The target is a (2Fe-2S) ferredoxin domain-containing protein from Eubacteriales.

Target sequence: MRISVCVGSSCHLKGSYDVIEGFKKLIEEYGVEQEVGLEASFCLGHCAEGVTIKIDDEIVTGLKGDNVRKVFEERVLPEVRK

Starting antibody Fv, with heavy (HC) and light (LC) chains each numbered sequentially: VH: EVQLVESGGGLVQPGGSLRLSCAASGYTDSDDYMHWVRQAPGKGLEWVARVLLSSITPSYNQKFKGRFTLSVDNSKNTAYLQMNSLRAEDTAVYYCARDFLLWWGQGTLVTVSS VL: DIQMTQSPSSLSASVGDRVTITCRSSQSVRIIYGLYGLHWYQQKPGKAPKLLIYTADLLVSGVPSRFSGSGSGTDFTLTISSLQPEDFATYFCSQDYDYRTTFGQGTKVEIK

In silico complex, binder last:
Amino acid sequence: MRISVCVGSSCHLKGSYDVIEGFKKLIEEYGVEQEVGLEASFCLGHCAEGVTIKIDDEIVTGLKGDNVRKVFEERVLPEVRK
Amino acid sequence: EVQLVESGGGLVQPGGSLRLSCAASGYTDSDDYMHWVRQAPGKGLEWVARVLLSSITPSYNQKFKGRFTLSVDNSKNTAYLQMNSLRAEDTAVYYCARDFLLWWGQGTLVTVSS
Amino acid sequence: DIQMTQSPSSLSASVGDRVTITCRSSQSVRIIYGLYGLHWYQQKPGKAPKLLIYTADLLVSGVPSRFSGSGSGTDFTLTISSLQPEDFATYFCSQDYDYRTTFGQGTKVEIK
Repeated sequence: MRISVCVGSSCHLKGSYDVIEGFKKLIEEYGVEQEVGLEASFCLGHCAEGVTIKIDDEIVTGLKGDNVRKVFEERVLPEVRK
Repeated sequence: EVQLVESGGGLVQPGGSLRLSCAASGYTDSDDYMHWVRQAPGKGLEWVARVLLSSITPSYNQKFKGRFTLSVDNSKNTAYLQMNSLRAEDTAVYYCARDFLLWWGQGTLVTVSS
Repeated sequence: DIQMTQSPSSLSASVGDRVTITCRSSQSVRIIYGLYGLHWYQQKPGKAPKLLIYTADLLVSGVPSRFSGSGSGTDFTLTISSLQPEDFATYFCSQDYDYRTTFGQGTKVEIK
């Protein structure tokens, strides 16, 4: 499973570093380093409301540092832990 | 998709001036930096300057100390590098780049020679 | 300015080899937890540089997975796990931690 975080200039200004930090911490916390890969992307679009990410082929918008855990636990963890 | 095209390079004598242009097409984002990076023949990369396009706020590599000036015409999606008092060591390919140096133009060659 | 020193300056390797290139910064480039303002580029002759690795260890989407980055503090490594013919190029590290980008001197990778 792959999470791509938008690091383009618009998403950077909306806090892409905090989102990356959050996912790095959660991947370590849940011990899923072998199941979840984290990468950077520069052109996902939809950055008006927050940071945009892609989970495999799905675009997810509106991320910030304070909702990263919710997104990870709802969209990523169930697919990894089944 | 962003495309960047540099122009304005050429042959100039020492002490002369040139103005380079970087025209952007496709996707544009006002919350972006535009950079100039140069590379002397057979040498490494050297950052020259950047400008935040939304506020037209430039920052310069101090090495060039007042010889180079950035400007922007947002109505044309074009940034400019004015280079004055050129020296032989300014001979290089000059690239423009955007999006944290992800998108690069093809470069324009500046040759400073008698 | 933060100086970036690469090692080696050049190397020759065969297709299939594991290649490592190191980059050392003159001071820490740590932004926050697990994030470093250090990036890796590939440049082929006559072409503009191409970004491979963002913030030390994040692979840029679309870059082959044989490329990886690691390191912390002042010491960073780019690894090519199995060298391919298209990987002969010059590789640069850069930092943008202090708002003034500086580049390493480059490492030329030649295929035997």

Every structure and effect described here is a computational prediction, with no laboratory measurement behind it.

Q: What do HC D99N in CDR-H3 and LC I32L in CDR-L1 do to the starting design?

A: Together they are expected to enhance affinity. HC N99 sheds the negative charge and one hydrogen bond to target S9, but still bonds to that residue's backbone and touches target F42. LC L32 lies against target Y17 and E21 as isoleucine did, while neighbouring LC Y33 gains a backbone hydrogen bond to E21. Neither replacement can be credited alone, and both enter the running best.

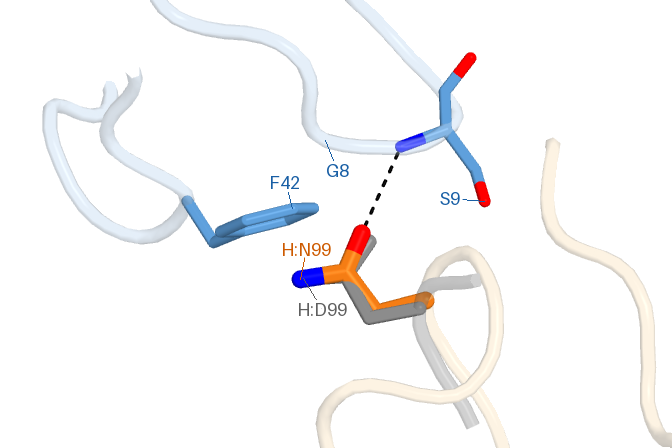
HC D99N near target G8, S9 and F42, with the old side chain gray, the new one orange and target residues blue. These views use one predicted model apiece and draw its polar contacts as dashes; some don't hold up in repeat predictions, and the text doesn't count them.

Q: How does HC F100H compare with the running best?

A: It is expected to reduce affinity. Phenylalanine rests against target G8, S9 and H12. Histidine trades the S9 contact for one with F42 and a hydrogen bond to the V7 backbone. The smaller, polar ring may fill this spot less well, and the candidate is dropped.

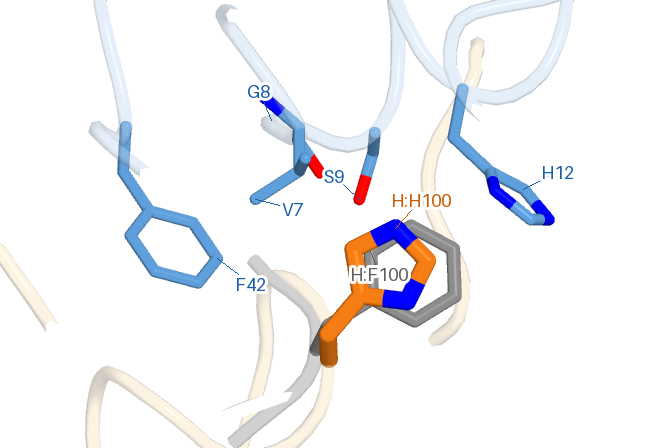
HC F100H beside target V7, G8, S9, H12 and F42.

Q: What follows from LC L35G in CDR-L1 with LC Y99R in CDR-L3?

A: The pair is expected to reduce affinity and is not kept. LC L35 covers Y17 and I20 on a target helix, whereas glycine only grazes E21. LC L32 also loses its hold on that helix, and LC Y33 its backbone bond, though it now touches target D18. LC position 99 makes no lasting contact either way, so lost hydrophobic packing is the likelier cause.

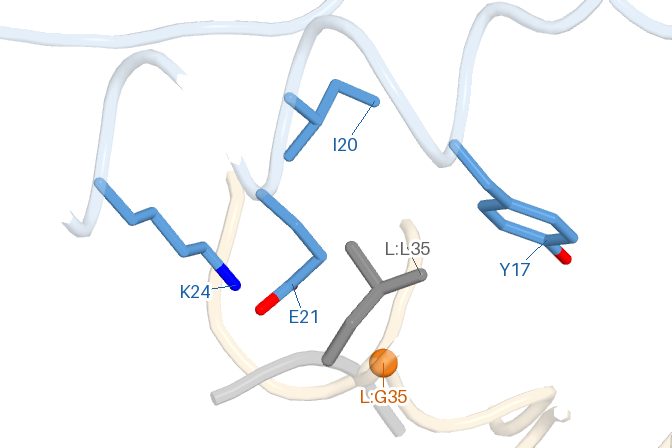
LC L35G with target Y17, I20, E21 and K24.

Q: Suppose HC D32E in CDR-H1 joins LC D57F and L58I in CDR-L2?

A: This candidate is expected to reduce affinity greatly and is discarded. In the running best, HC D32 hydrogen-bonds to target S9, LC D57 forms a salt bridge with target K24, and LC L58 nestles against target I20, E39 and A40. Phenylalanine cannot make that salt bridge, but with no reliable model of the new complex, the cause stays open.

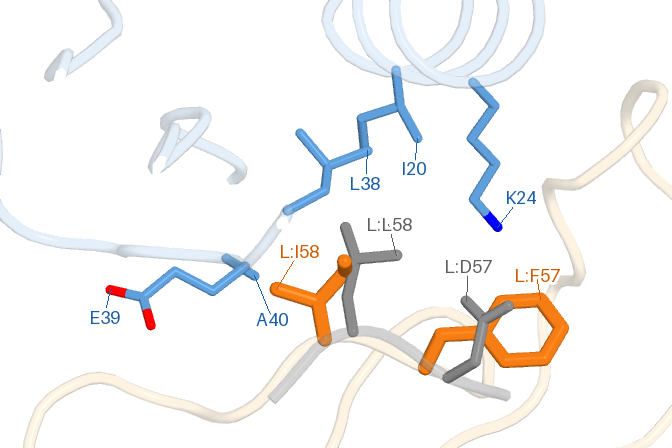
LC L58I and D57F laid onto the earlier pose, near target I20, K24, L38, E39 and A40.

Q: What if HC F100H is paired with LC L32F?

A: These replacements are expected to reduce affinity sharply, and neither stays. HC H100 again bonds to the target V7 backbone, but of phenylalanine's partners it keeps only G8. LC F32 touches target Y17 and E21 just as leucine does. The fall exceeds that of HC F100H alone, suggesting that a rigid ring at LC 32 adds a penalty in this combination.

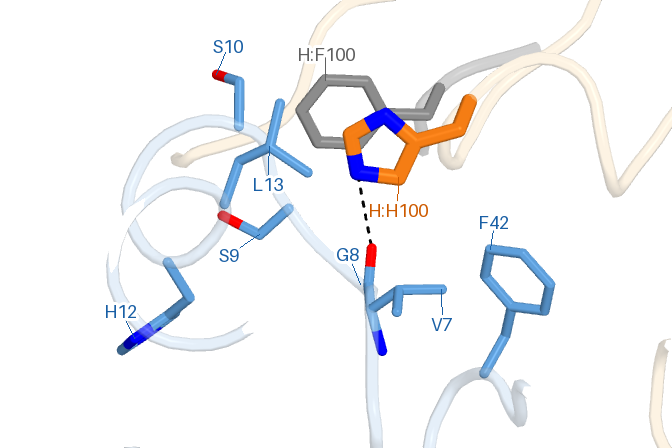
HC F100H among target V7, G8, S9, S10, H12, L13 and F42.

Q: How does LC G34Q in CDR-L1 fare?

A: It is expected to leave affinity about unchanged, so glycine remains. Glutamine preserves the backbone hydrogen bond to target K24, packs against that lysine and adds bonds to target E21 and E28. Meanwhile LC Y33 loses its packing on E21 and its bond to E28, so gains and losses may cancel.

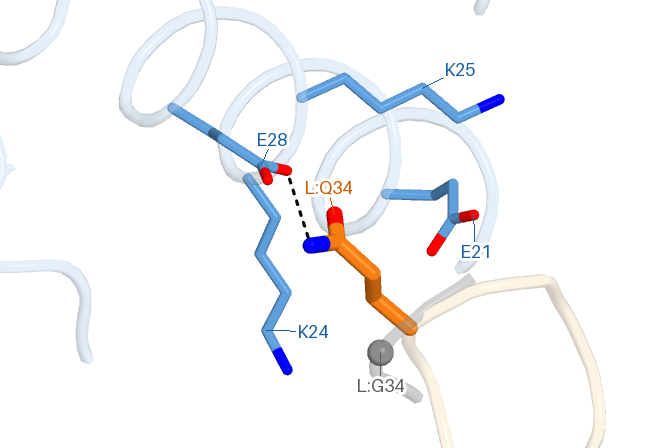
LC G34Q alongside target E21, K24, K25 and E28.

Q: What is the effect of HC F100Y?

A: Tyrosine is expected to reduce affinity and is set aside. The ring still meets target S9 and H12 but leaves G8, and its hydroxyl finds no hydrogen-bond partner on the target. A polar group probably needs well-placed partners to pay its way here.

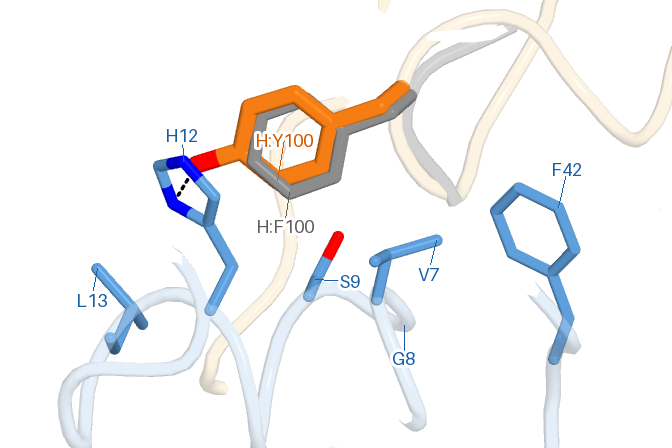
HC F100Y with target V7, G8, S9, H12, L13 and F42.

Q: What happens with HC Y33N in CDR-H1 and LC V60W in CDR-L2?

A: They are expected to reduce affinity severely and are not adopted. Beforehand, HC Y33 only brushes target S9, while LC V60 sits against F42 in a target loop. The candidate's binding position is too uncertain to read. Tryptophan may crowd F42, or removing the tyrosine may unsettle the antibody's own loops.

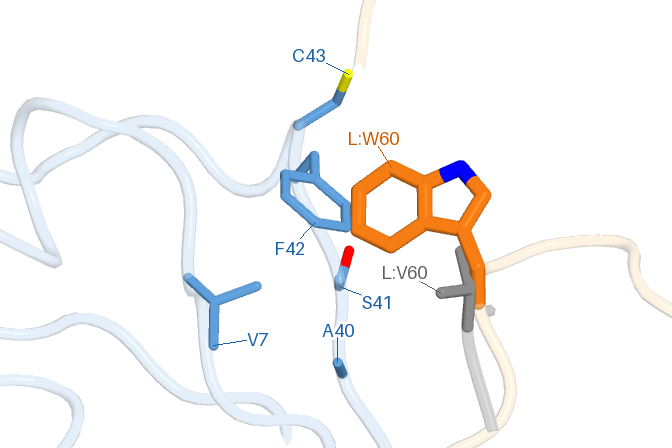
LC V60W placed on the earlier pose, by target V7, A40, S41, F42 and C43.

Q: What about HC Y27W in CDR-H1 with LC Y33F and L58T?

A: The trio is expected to reduce affinity greatly, leaving the running best in place. HC Y27 has no steady target contact. LC Y33 lies along target E21 and K25 and hydrogen-bonds to E28, probably through the hydroxyl that phenylalanine lacks. Threonine offers less nonpolar surface than LC L58 for target I20 and A40. Either loss could matter, but no dependable pose emerges to tell.

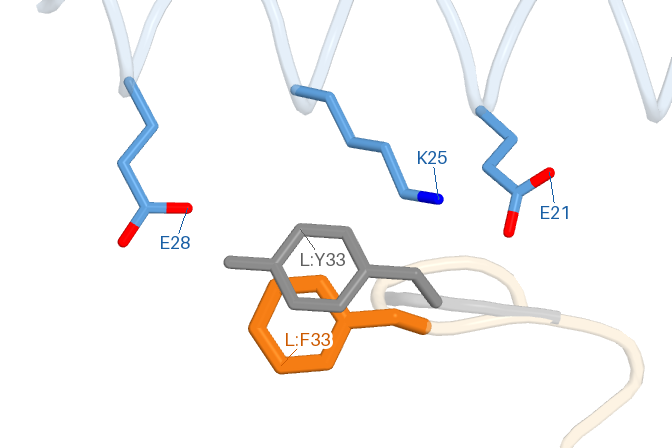
LC Y33F overlaid on the earlier pose, next to target E21, K25 and E28.

Q: What does LC L32R do?

A: It is expected to enhance affinity greatly. Arginine retains leucine's packing on target Y17 and E21 and adds salt bridges to D18 and E21. Elsewhere, HC N99 gains a bond to target S9 and leaves F42, and LC Y33 loses its backbone bond to E21. A long, flexible, positive side chain appears well matched to this acidic helix face, and the candidate becomes the running best.

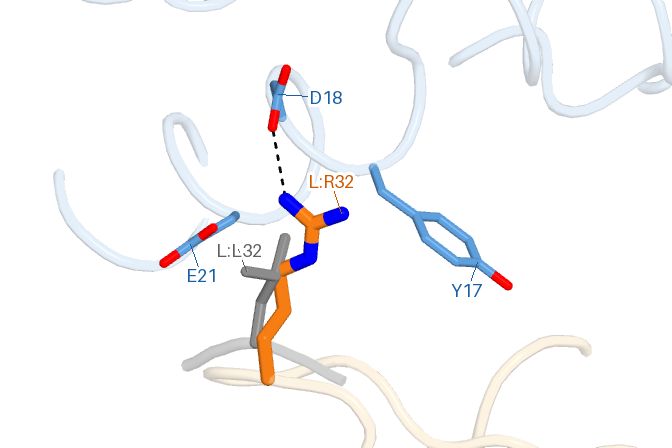
LC L32R facing target Y17, D18 and E21.

Q: How do LC I31G and L35R, both in CDR-L1, compare?

A: They are expected to reduce affinity substantially and are dropped. Glycine forfeits the contact of LC I31 with target Y17. LC R35 still touches Y17 and I20 and pairs with E21, but sits close to the positive target K24. HC N99 also loses its bonds to target S9, and HC D31 leaves target L13. Lost packing and charge repulsion may both contribute.

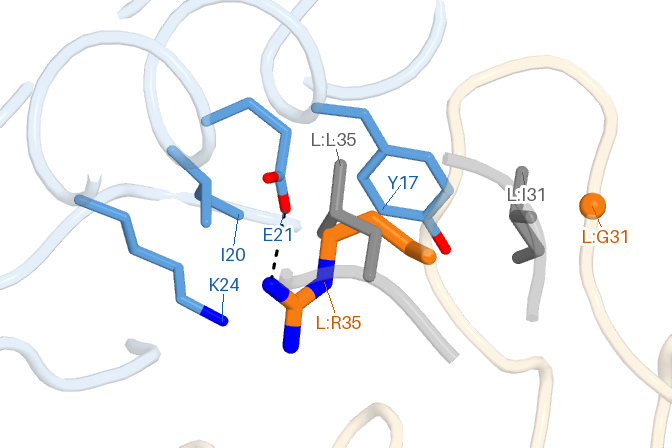
LC L35R and I31G near target Y17, I20, E21 and K24.

Q: And LC L35W on its own?

A: This replacement is expected to reduce affinity steeply, so leucine stays. Tryptophan touches the same target Y17 and I20, yet LC R32 loses packing on E21, LC Y33 leaves K24, and framework LC Y54 loses a hydrogen bond to Y17. The bulky ring probably displaces its neighbours from the target helix.

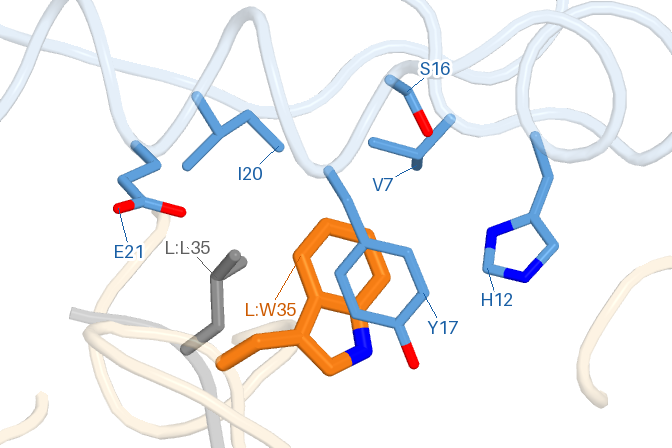
LC L35W amid target V7, H12, S16, Y17, I20 and E21.

Q: What comes of HC F100R with LC L35V and G37E in CDR-L1?

A: The combination is expected to enhance affinity. HC F100, by now touching target H12 and F42, gives way to an arginine that runs along G8, S9 and H12 and hydrogen-bonds to H12 and Y17. LC V35 keeps target Y17 and I20 and adds E21. LC E37 packs against and bonds to Y17, where glycine made no steady contact. LC R32 gives up its E21 salt bridge, but the closer enclosure of Y17 may outweigh that. All three enter the running best, with their separate shares unknown.

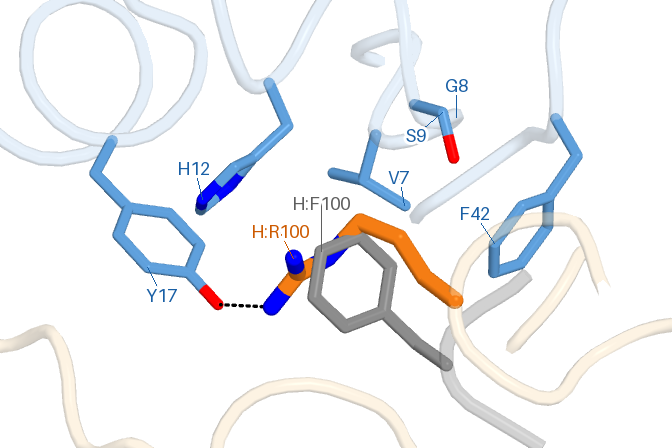
HC F100R with target V7, G8, S9, H12, Y17 and F42.

Q: What results from HC D31Y in CDR-H1 plus LC L58T and V60W?

A: The set is expected to reduce affinity drastically and is discarded. It alters HC D31 against target L13, LC L58 against target I20 and strand residues L38 to A40, and LC V60 against target F42. The model cannot place this candidate with confidence. Both LC replacements appeared in earlier large losses, which casts suspicion on them, though neither is tested alone.

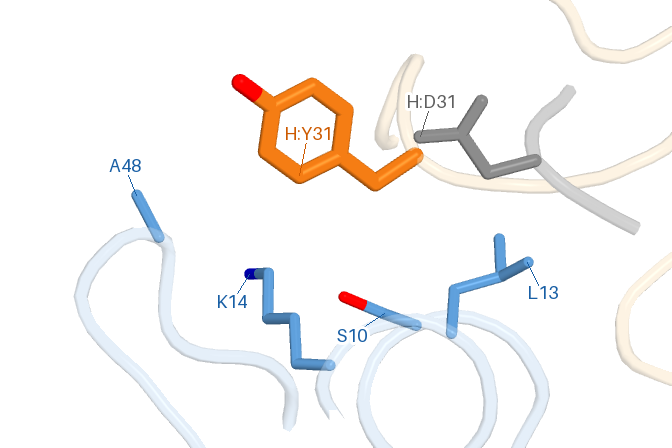
HC D31Y set on the earlier pose, near target S10, L13, K14 and A48.

Q: What do HC Y27L and LC L59N in CDR-L2 do?

A: They are expected to have little effect on affinity and are not carried forward. HC position 27 merely loses a faint touch on target S9. LC position 59 bonds to target A40 backbone to backbone, which asparagine does too, probably explaining the tolerance. LC S61 gains a bond to target E39, while HC R100 and LC I31 lose some packing.

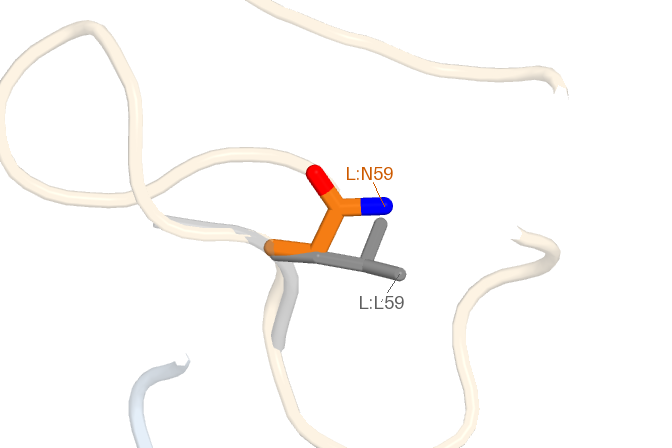
LC L59N, with no target residue close enough to be drawn.

The overall best carries HC D99N and F100R with LC I32R, L35V and G37E. Its modelled interface is confident, and it is expected to enhance affinity greatly over the start.

Final sequence: VH: EVQLVESGGGLVQPGGSLRLSCAASGYTDSDDYMHWVRQAPGKGLEWVARVLLSSITPSYNQKFKGRFTLSVDNSKNTAYLQMNSLRAEDTAVYYCARNRLLWWGQGTLVTVSS VL: DIQMTQSPSSLSASVGDRVTITCRSSQSVRIRYGVYELHWYQQKPGKAPKLLIYTADLLVSGVPSRFSGSGSGTDFTLTISSLQPEDFATYFCSQDYDYRTTFGQGTKVEIK

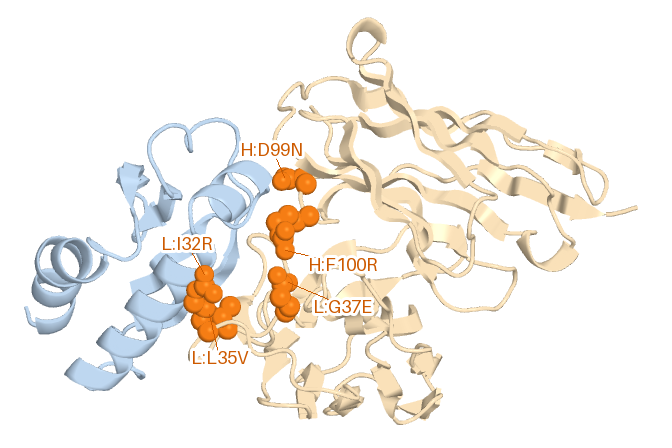
The final complex, with the target pale blue, the binder pale orange and side chains that differ from the start as orange spheres.

Along the target helix, the predictions favor arginine at LC 32 to meet D18 and E21, the clearest single gain, and a modest aliphatic residue at LC 35 over Y17 and I20. Target Y17 is a hub, surrounded by LC I31, V35, E37, Y54 and T55 and by HC R100. Around target S9 and H12, the favored design offers hydrogen-bonding side chains: HC D32, N99 and R100.

The predictions also favor retaining LC Y33 for target E28, an acid at LC 57 for K24, and hydrophobic LC L58 and V60 for I20, A40 and F42, although these positions change only in combinations. LC 59 and 61 hold target A40 through backbone bonds. The replacements to avoid are tryptophan at LC 35, histidine or tyrosine at HC 100 and, less certainly, phenylalanine at LC 32 and glycine or arginine at LC 35.